Biochemist: A methionine sits in a helix of our target, an Rrf2 family transcriptional regulator, right beside an aspartate. Here are the two chains.

Target: MKYSLQLSDAIHILAYIHIFQGTDLLSSDMIASSIETNPTNVRKIMSQLKKADLIHTTSGKPTPVLAKAPENINLLEIYRSIEGNTNLIQVDPKTNPNCVVGANIQEVLAATYSRLQKKVEEEMTVITLDGLIKQIALSEKEKRPENQPLVEKFL

Starting minibinder: GLEAKKRKVDREYKRVKKALEKYIREVGSEKVRDLTQKTLIFYYHFYIFQQRAKSLEMFDRLKKHQDKFVEKIRDKNEELYNIVKKALS

Here is the predicted structure of the unmutated complex.
């Protein structure tokens, strides 16, 4: 789904900003290279993150920073900054209204998907950027122990 | 073209990596060893981004960032800077 990829990129950008804070690797070109997307897409998502008060930027400088500590940024905030009120699972809006199934399936599934969405959003509230960054750092340490000096402060 | 530039950067990275790994083994100062390890890690990131670049324009911008990073090494440790510059020559 297109929206879920933008959420993934948003989380990637936030983690990247935090991990590479204070380094020469913190430009939109570098972020775009890490994701393997174009810098225009990165700037679009960063604009959304800024509007949601998840990052601060300084005019004319490539020095974005998180607006608050990563343990205080949850996945629901990130999701809403990108997707707004859009649900992850969509109901088919075109069904035959003259068929016993087609006349009723849309509202039945809307109610079912609404309950699923609530459960997902509840879980997103307890997942923090700090927790995700810690998991990234642990995974990198295991895969490439030589990179431990970069990531150890996030464990 | 782009692939020739990528091959040149790959050779440069291999020389820089080898030189910095040698320095890590030989230097007595833990502070300098830590700095050298971090320098190699950052240099590696510029390298992997350059290898994945899909256009000459993006490659050249990434190379400029790497060149600026290399010049900044001198402010932190001139011997380390000279090792990197020699490996690049």
């Amino acid at each position: 789904m297109k929206y879920s990829l933008q959420l993934s990129d948003a989380i990637h950008i936030l983690a990247y900003i935090h991990i590479f804070q204070g380094t020469d690797l913190l430009s939109s070109d570098m972020i775009a290279s890490s994701i393997e997307t174009n810098p225009t897409n990165v700037r679009k998502i960063m604009s959304q993150l800024k509007k949601a008060d998840l990052i601060h930027t300084t005019s004319g400088k490539p020095t974005p920073v998180l607006a608050k500590a990563p343990e205080n940024i949850n996945l629901l905030e990130i999701y809403r900054s990108i997707e707004g009120n859009t649900n992850l699972i969509q109901v088919d809006p075109k069904t035959n209204p003259n068929c016993v199934v087609g006349a009723n399936i849309q509202e039945v599934l809307a109610a079912t998907y609404s309950r699923l969405q609530k459960k997902v959003e509840e879980e997103m509230t307890v997942i923090t950027l700090d927790g995700l960054i810690k998991q990234i750092a642990l995974s990198e340490k295991e895969k490439r122990p030589e990179n431990q000096p970069l990531v150890e402060k996030f464990l | 073209g782009l692939e020739a530039k990528k091959r040149k950067v790959d050779r440069e990275y291999k020389r820089v990596k080898k030189a910095l790994e040698k320095y890590i083994r030989e230097v007595g100062s833990e502070k300098v060893r830590d700095l050298t390890q971090k320098t190699l890690i950052f240099y590696y990131h510029f390298y992997i981004f350059q290898q994945r670049a899909k256009s000459l324009e993006m490659f050249d911008r990434l190379k400029k960032h790497q060149d600026k990073f290399v010049e900044k090494i001198r402010d932190k440790n001139e011997e380390l800077y000279n090792i990197v510059k020699k490996a690049l020559s």

How does the binder meet that methionine?

Structural biologist: It surrounds target Met30 with Phe46 and Phe49 from its second helix, and Leu62 and His65 from its third. All structures and binding changes here are computed, with no measurement to confirm them. Each design is compared with the template, the best one so far.

Biochemist: Does F42S+L62R+H65R make the binder less effective?

Structural biologist: Yes, it is predicted to bind far less effectively. In the template, Phe42 rests on target Thr23 and Leu25, while Leu62 and His65 cover target Met30. The variant has no reliable placement. A small polar side chain and two charged ones may suit these largely nonpolar contacts poorly, but their effects can't be separated.

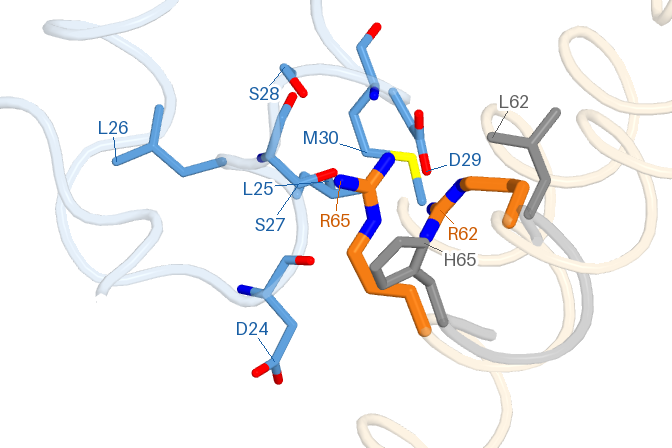
H65R and L62R, laid onto the template's pose near target Asp29 and Met30, with old side chains gray, new ones orange and target residues blue. Each close-up shows one of several predicted models, with close polar atoms joined by dashes; the description keeps to bonds found in a majority of the models.

Biochemist: Does Y44D+F49N+K72N improve recognition of the target?

Structural biologist: No, predicted recognition worsens sharply. Binder Tyr44 only grazes target Arg144, but Phe49 lies across target Met30, Ser33 and Ser34, and Lys72 forms a salt bridge with target Asp24. Losing that ring and charge plausibly hurts, though the new complex is too uncertain to interpret.

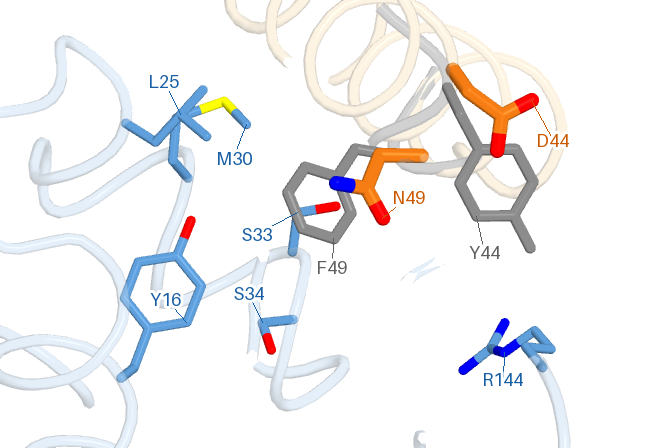
F49N and Y44D, with target Met30, Ser33, Ser34 and Arg144.

Biochemist: Could D34E+H65F+F69Y cost the binder some grip?

Structural biologist: Yes, the modelled grip loosens greatly. Binder Asp34 has no lasting partner, whereas His65 meets target Met30 and Phe69 meets target Asp24. No dependable arrangement emerges for the variant, so the contacts don't explain why such mild-looking edits cost so much.

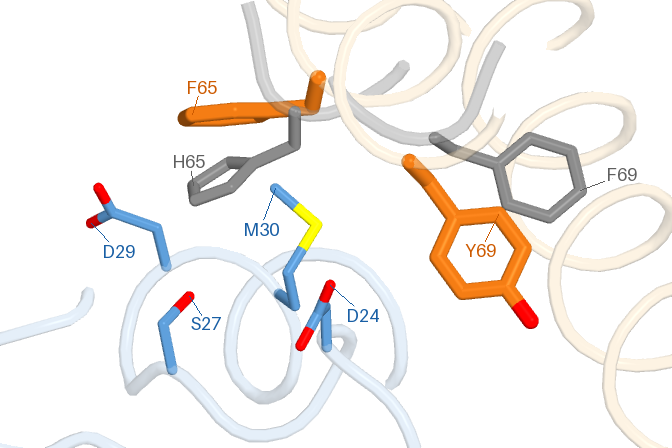
H65F and F69Y, with target Asp24, Ser27, Asp29 and Met30.

Biochemist: Does Q37R leave the binder less effective?

Structural biologist: No, it is expected to bind about equally well. Binder Gln37 just brushes target Pro149, and arginine finds no steady contact, so there seems little to lose.

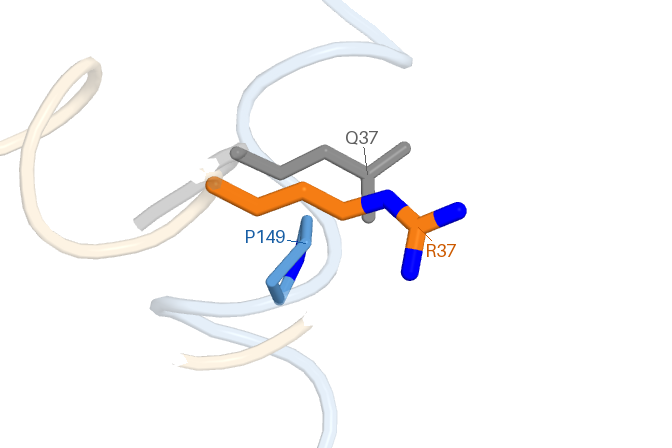
Q37R beside target Pro149.

Biochemist: Does I41V give better recognition?

Structural biologist: No, computed recognition is essentially unaffected. Binder Ile41 sits against target Pro149 and Leu150. Valine, one carbon smaller, keeps Leu150 and meets target Asn147 in place of the proline, apparently an even exchange.

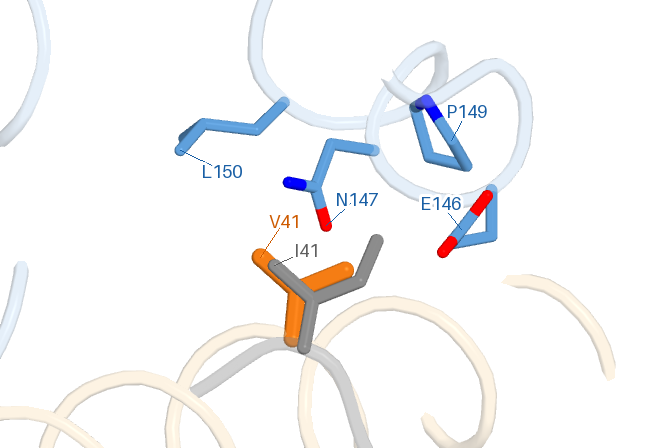
I41V, with target Asn147, Pro149 and Leu150.

Biochemist: Could R61L weaken the binder's hold?

Structural biologist: Yes, the predicted hold is far weaker. Binder Arg61 lies against target Asp29 and pairs with its negative charge. Leucine can't form that salt bridge, and the variant has no trustworthy bound position. Since this edit stands alone, it suggests that the charge pair matters.

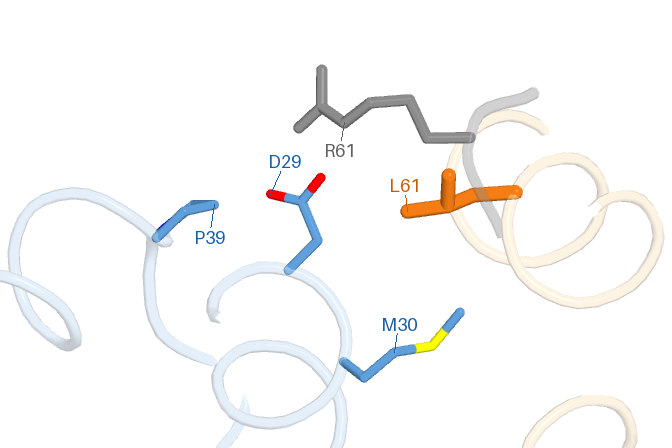
R61L, with target Asp29, Met30 and Pro39.

Biochemist: Does F42V render the binder less effective?

Structural biologist: No, it is predicted to bind far more effectively, and this design becomes the template. Binder Phe42 touches target Thr23 and Leu25, while valine here keeps just Leu25. The ring may be too bulky beside this target loop, with a compact side chain letting the helix settle better.

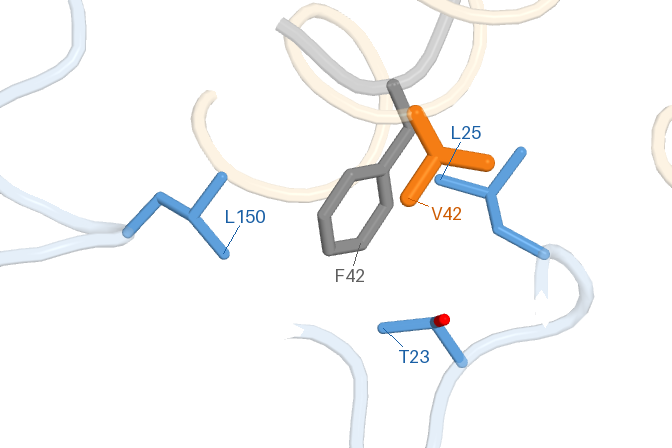
F42V, with target Thr23, Leu25 and Leu150.

Biochemist: Does D34R improve recognition on that template?

Structural biologist: No, modelled recognition stays about level. Where binder Asp34 has no stable contact, arginine makes a salt bridge to target Glu152. Exposed charge pairs often gain little over contact with water, which may apply here.

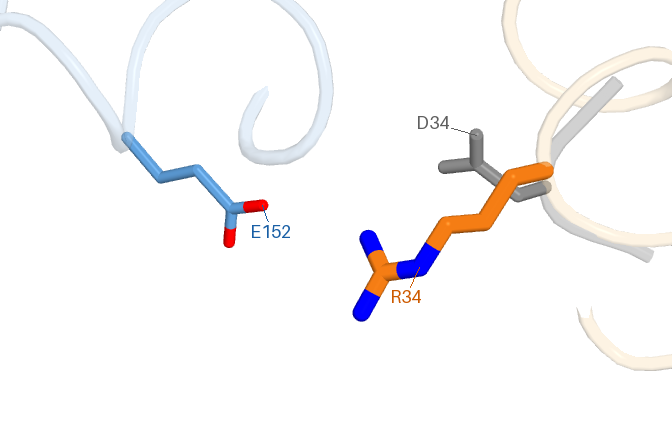
D34R beside target Glu152.

Biochemist: Could V42T cost some grip?

Structural biologist: No, the expected grip is much as before. Threonine leans on target Leu25 just as valine does. The two have similar branched shapes, so size and shape may matter more here than being strictly nonpolar. The template keeps valine.

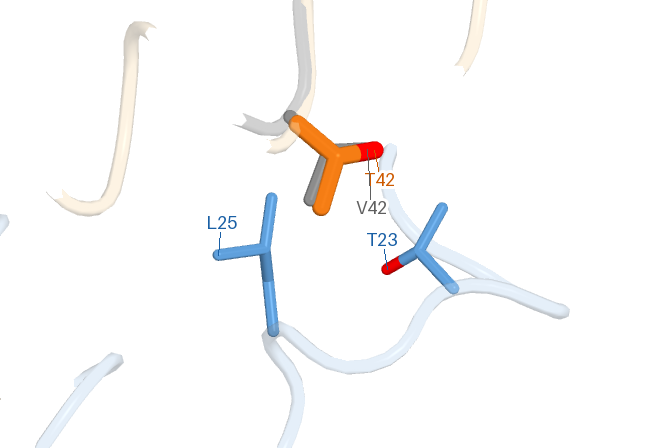
V42T, with target Thr23 and Leu25.

Biochemist: Does M58Q make binding less effective?

Structural biologist: No, it is about as effective in the prediction. Binder Met58 rests on target Pro39, whereas glutamine only skims target Ser33. That proline contact appears dispensable.

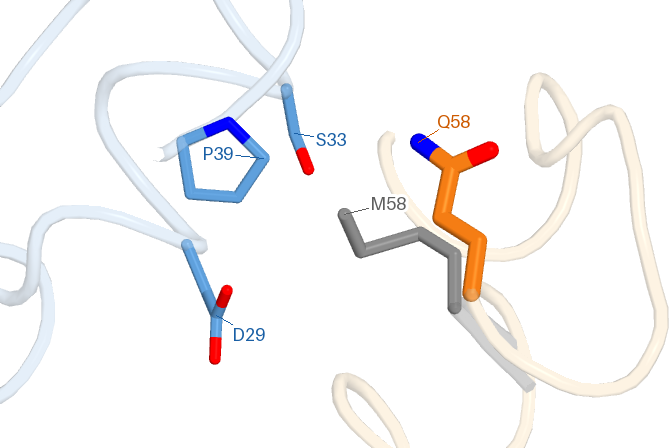
M58Q, with target Asp29, Ser33 and Pro39.

Biochemist: With binder Val42 in place, does Q37R improve recognition?

Structural biologist: No, predicted recognition again hardly moves. Glutamine and arginine both make only glancing contact with target Pro149, and the template stays unchanged.

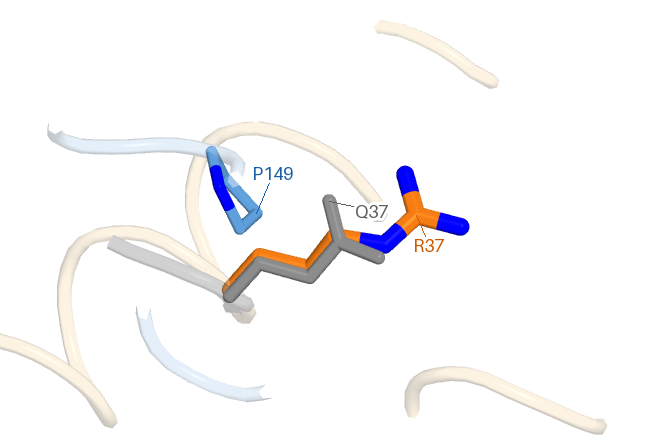
Q37R near target Pro149.

Biochemist: Could D34R+Y44R+H65Y loosen the grip?

Structural biologist: No, the computed grip tightens, and all three edits enter the template. Binder His65 by now hydrogen-bonds to target Asp29 besides touching Met30. Tyrosine keeps both interactions and also presses against target Ser27 and Asp29. Binder Arg44 replaces a faint contact with target Arg144 by a hydrogen bond to target Asn147, which binder Ile41 now reaches too. Binder Arg34, like the aspartate before it, has no steady partner. Given its neutral result alone, the gain probably comes from one or both of the other edits.

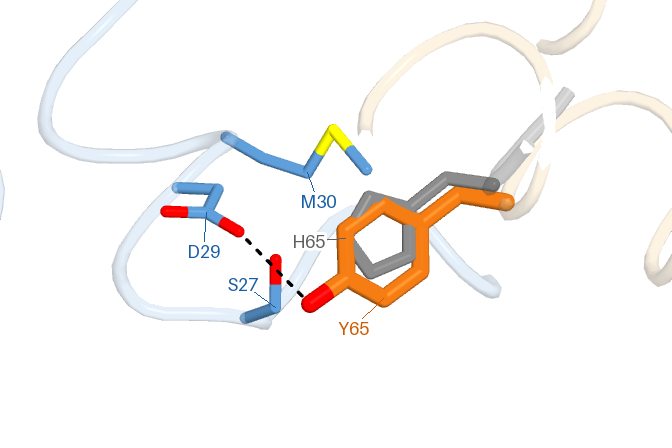
H65Y, with target Ser27, Asp29 and Met30.

Biochemist: Does F46Y+F49H+Y65Q leave the binder less effective?

Structural biologist: Yes, predicted binding is far poorer, despite new hydrogen bonds. Binder Tyr46 stays on target Leu25 and Met30 but trades packing against Asp24 for a bond to its backbone. Binder His49 keeps the phenylalanine's partners and bonds to target Ser33. Binder Gln65 bonds to target Ser27 and Asp29 but gives up the tyrosine's packing, including on Met30. Binder Ile41 also loses target Asn147. My inference is that polar groups, which must shed water to bind, compensate poorly for nonpolar cover around the methionine.

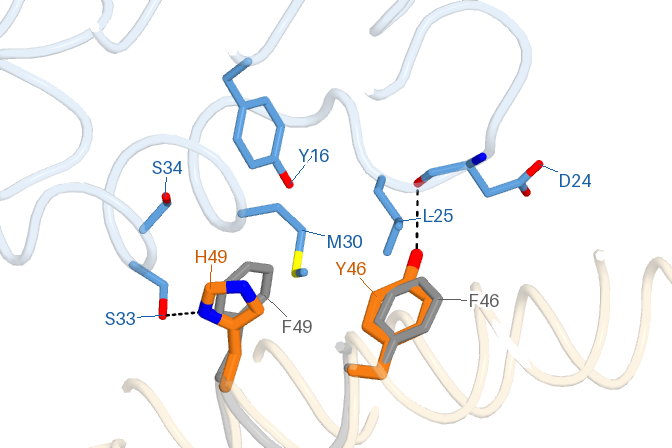
F49H and F46Y, with target Asp24, Leu25, Met30 and Ser33.

Biochemist: Does Y65L confer better recognition?

Structural biologist: No, modelled recognition is much worse. Leucine still touches target Met30, but loses Ser27 and Asp29, hydrogen bond included. A nonpolar contact alone seems insufficient where tyrosine offers both a broad ring and a polar tip.

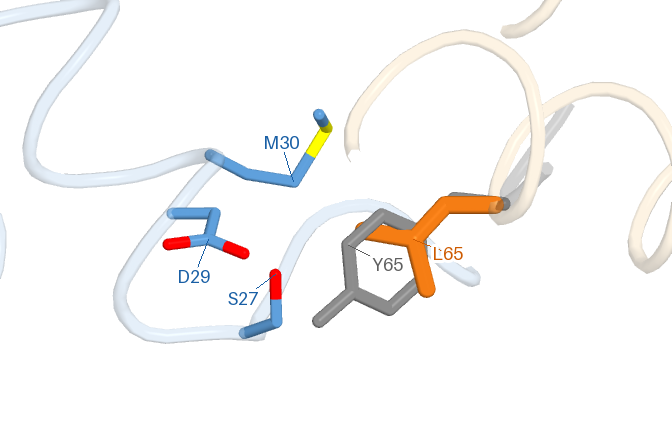
Y65L, with target Ser27, Asp29 and Met30.

Biochemist: Could H45L cost the binder some of its hold?

Structural biologist: Yes, the predicted hold slackens greatly. Binder His45 spans target Phe20 and Leu25, while leucine reaches only Phe20. Three other contacts present in this template also vanish: binder Val42 with target Thr23, binder Arg44 with target Asn147, and binder Phe46 with target Asp24. The flat histidine ring may help seat the whole helix.

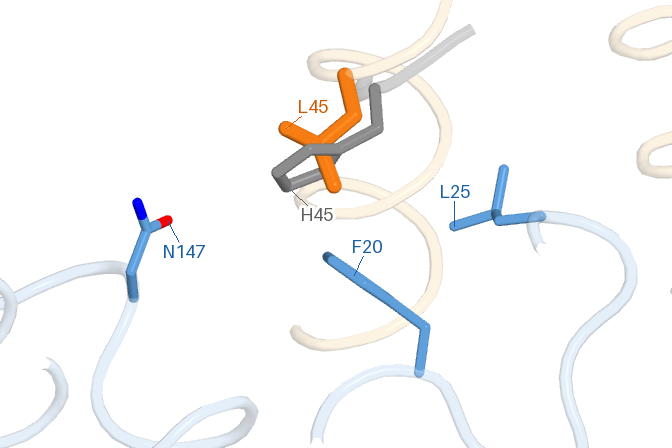
H45L, with target Phe20, Leu25 and Asn147.

Biochemist: Does K38M render the binder less effective?

Structural biologist: No, it is expected to bind more effectively, and the edit is kept. Binder Lys38 scarcely reaches target Pro149, whereas methionine settles against both Pro149 and Leu150. A flexible, uncharged side chain probably suits this nonpolar patch better.

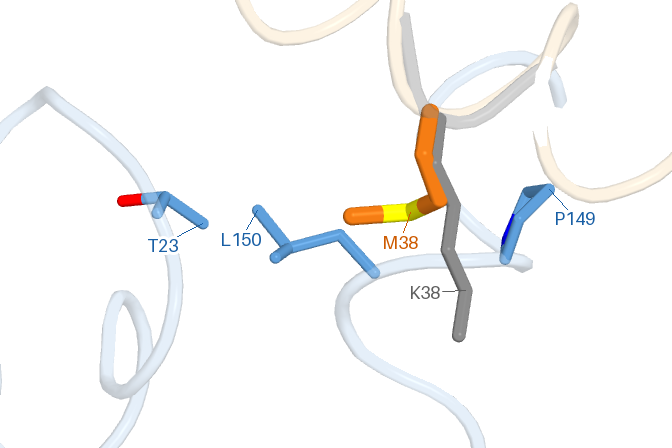
K38M, with target Thr23, Pro149 and Leu150.

Biochemist: Which design ranks best overall?

Structural biologist: The one carrying D34R+K38M+F42V+Y44R+H65Y. It is predicted to bind far better than the start, and its interface is modelled with confidence.

Its sequence: GLEAKKRKVDREYKRVKKALEKYIREVGSEKVRRLTQMTLIVYRHFYIFQQRAKSLEMFDRLKKYQDKFVEKIRDKNEELYNIVKKALS

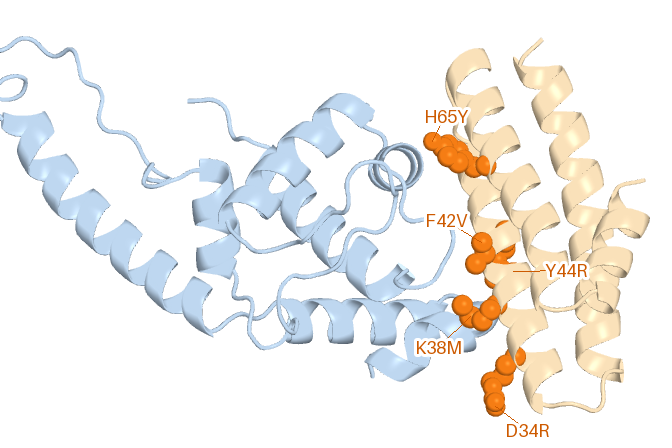
The whole final complex, with the target pale blue, the binder pale orange and side chains that differ from the start as orange spheres.

Biochemist: So what does this target want from a binder?

Structural biologist: The predictions favor aromatic cover around target Met30, from binder Phe46, Phe49 and Tyr65, with Tyr65 and Arg61 also engaging target Asp29. Beside target Leu25, they favor a compact valine or threonine at binder position 42 and histidine at 45. Near target Pro149 and Leu150, they favor nonpolar binder residues: methionine at 38 and isoleucine or valine at 41. Binder Arg44 may help through its hydrogen bond, while single edits at 34, 37 and 58 change little. They argue against a bulky ring at 42, leucine at 45, 61 or 65, and making the binder's cluster around the target methionine broadly more polar, even when that adds hydrogen bonds.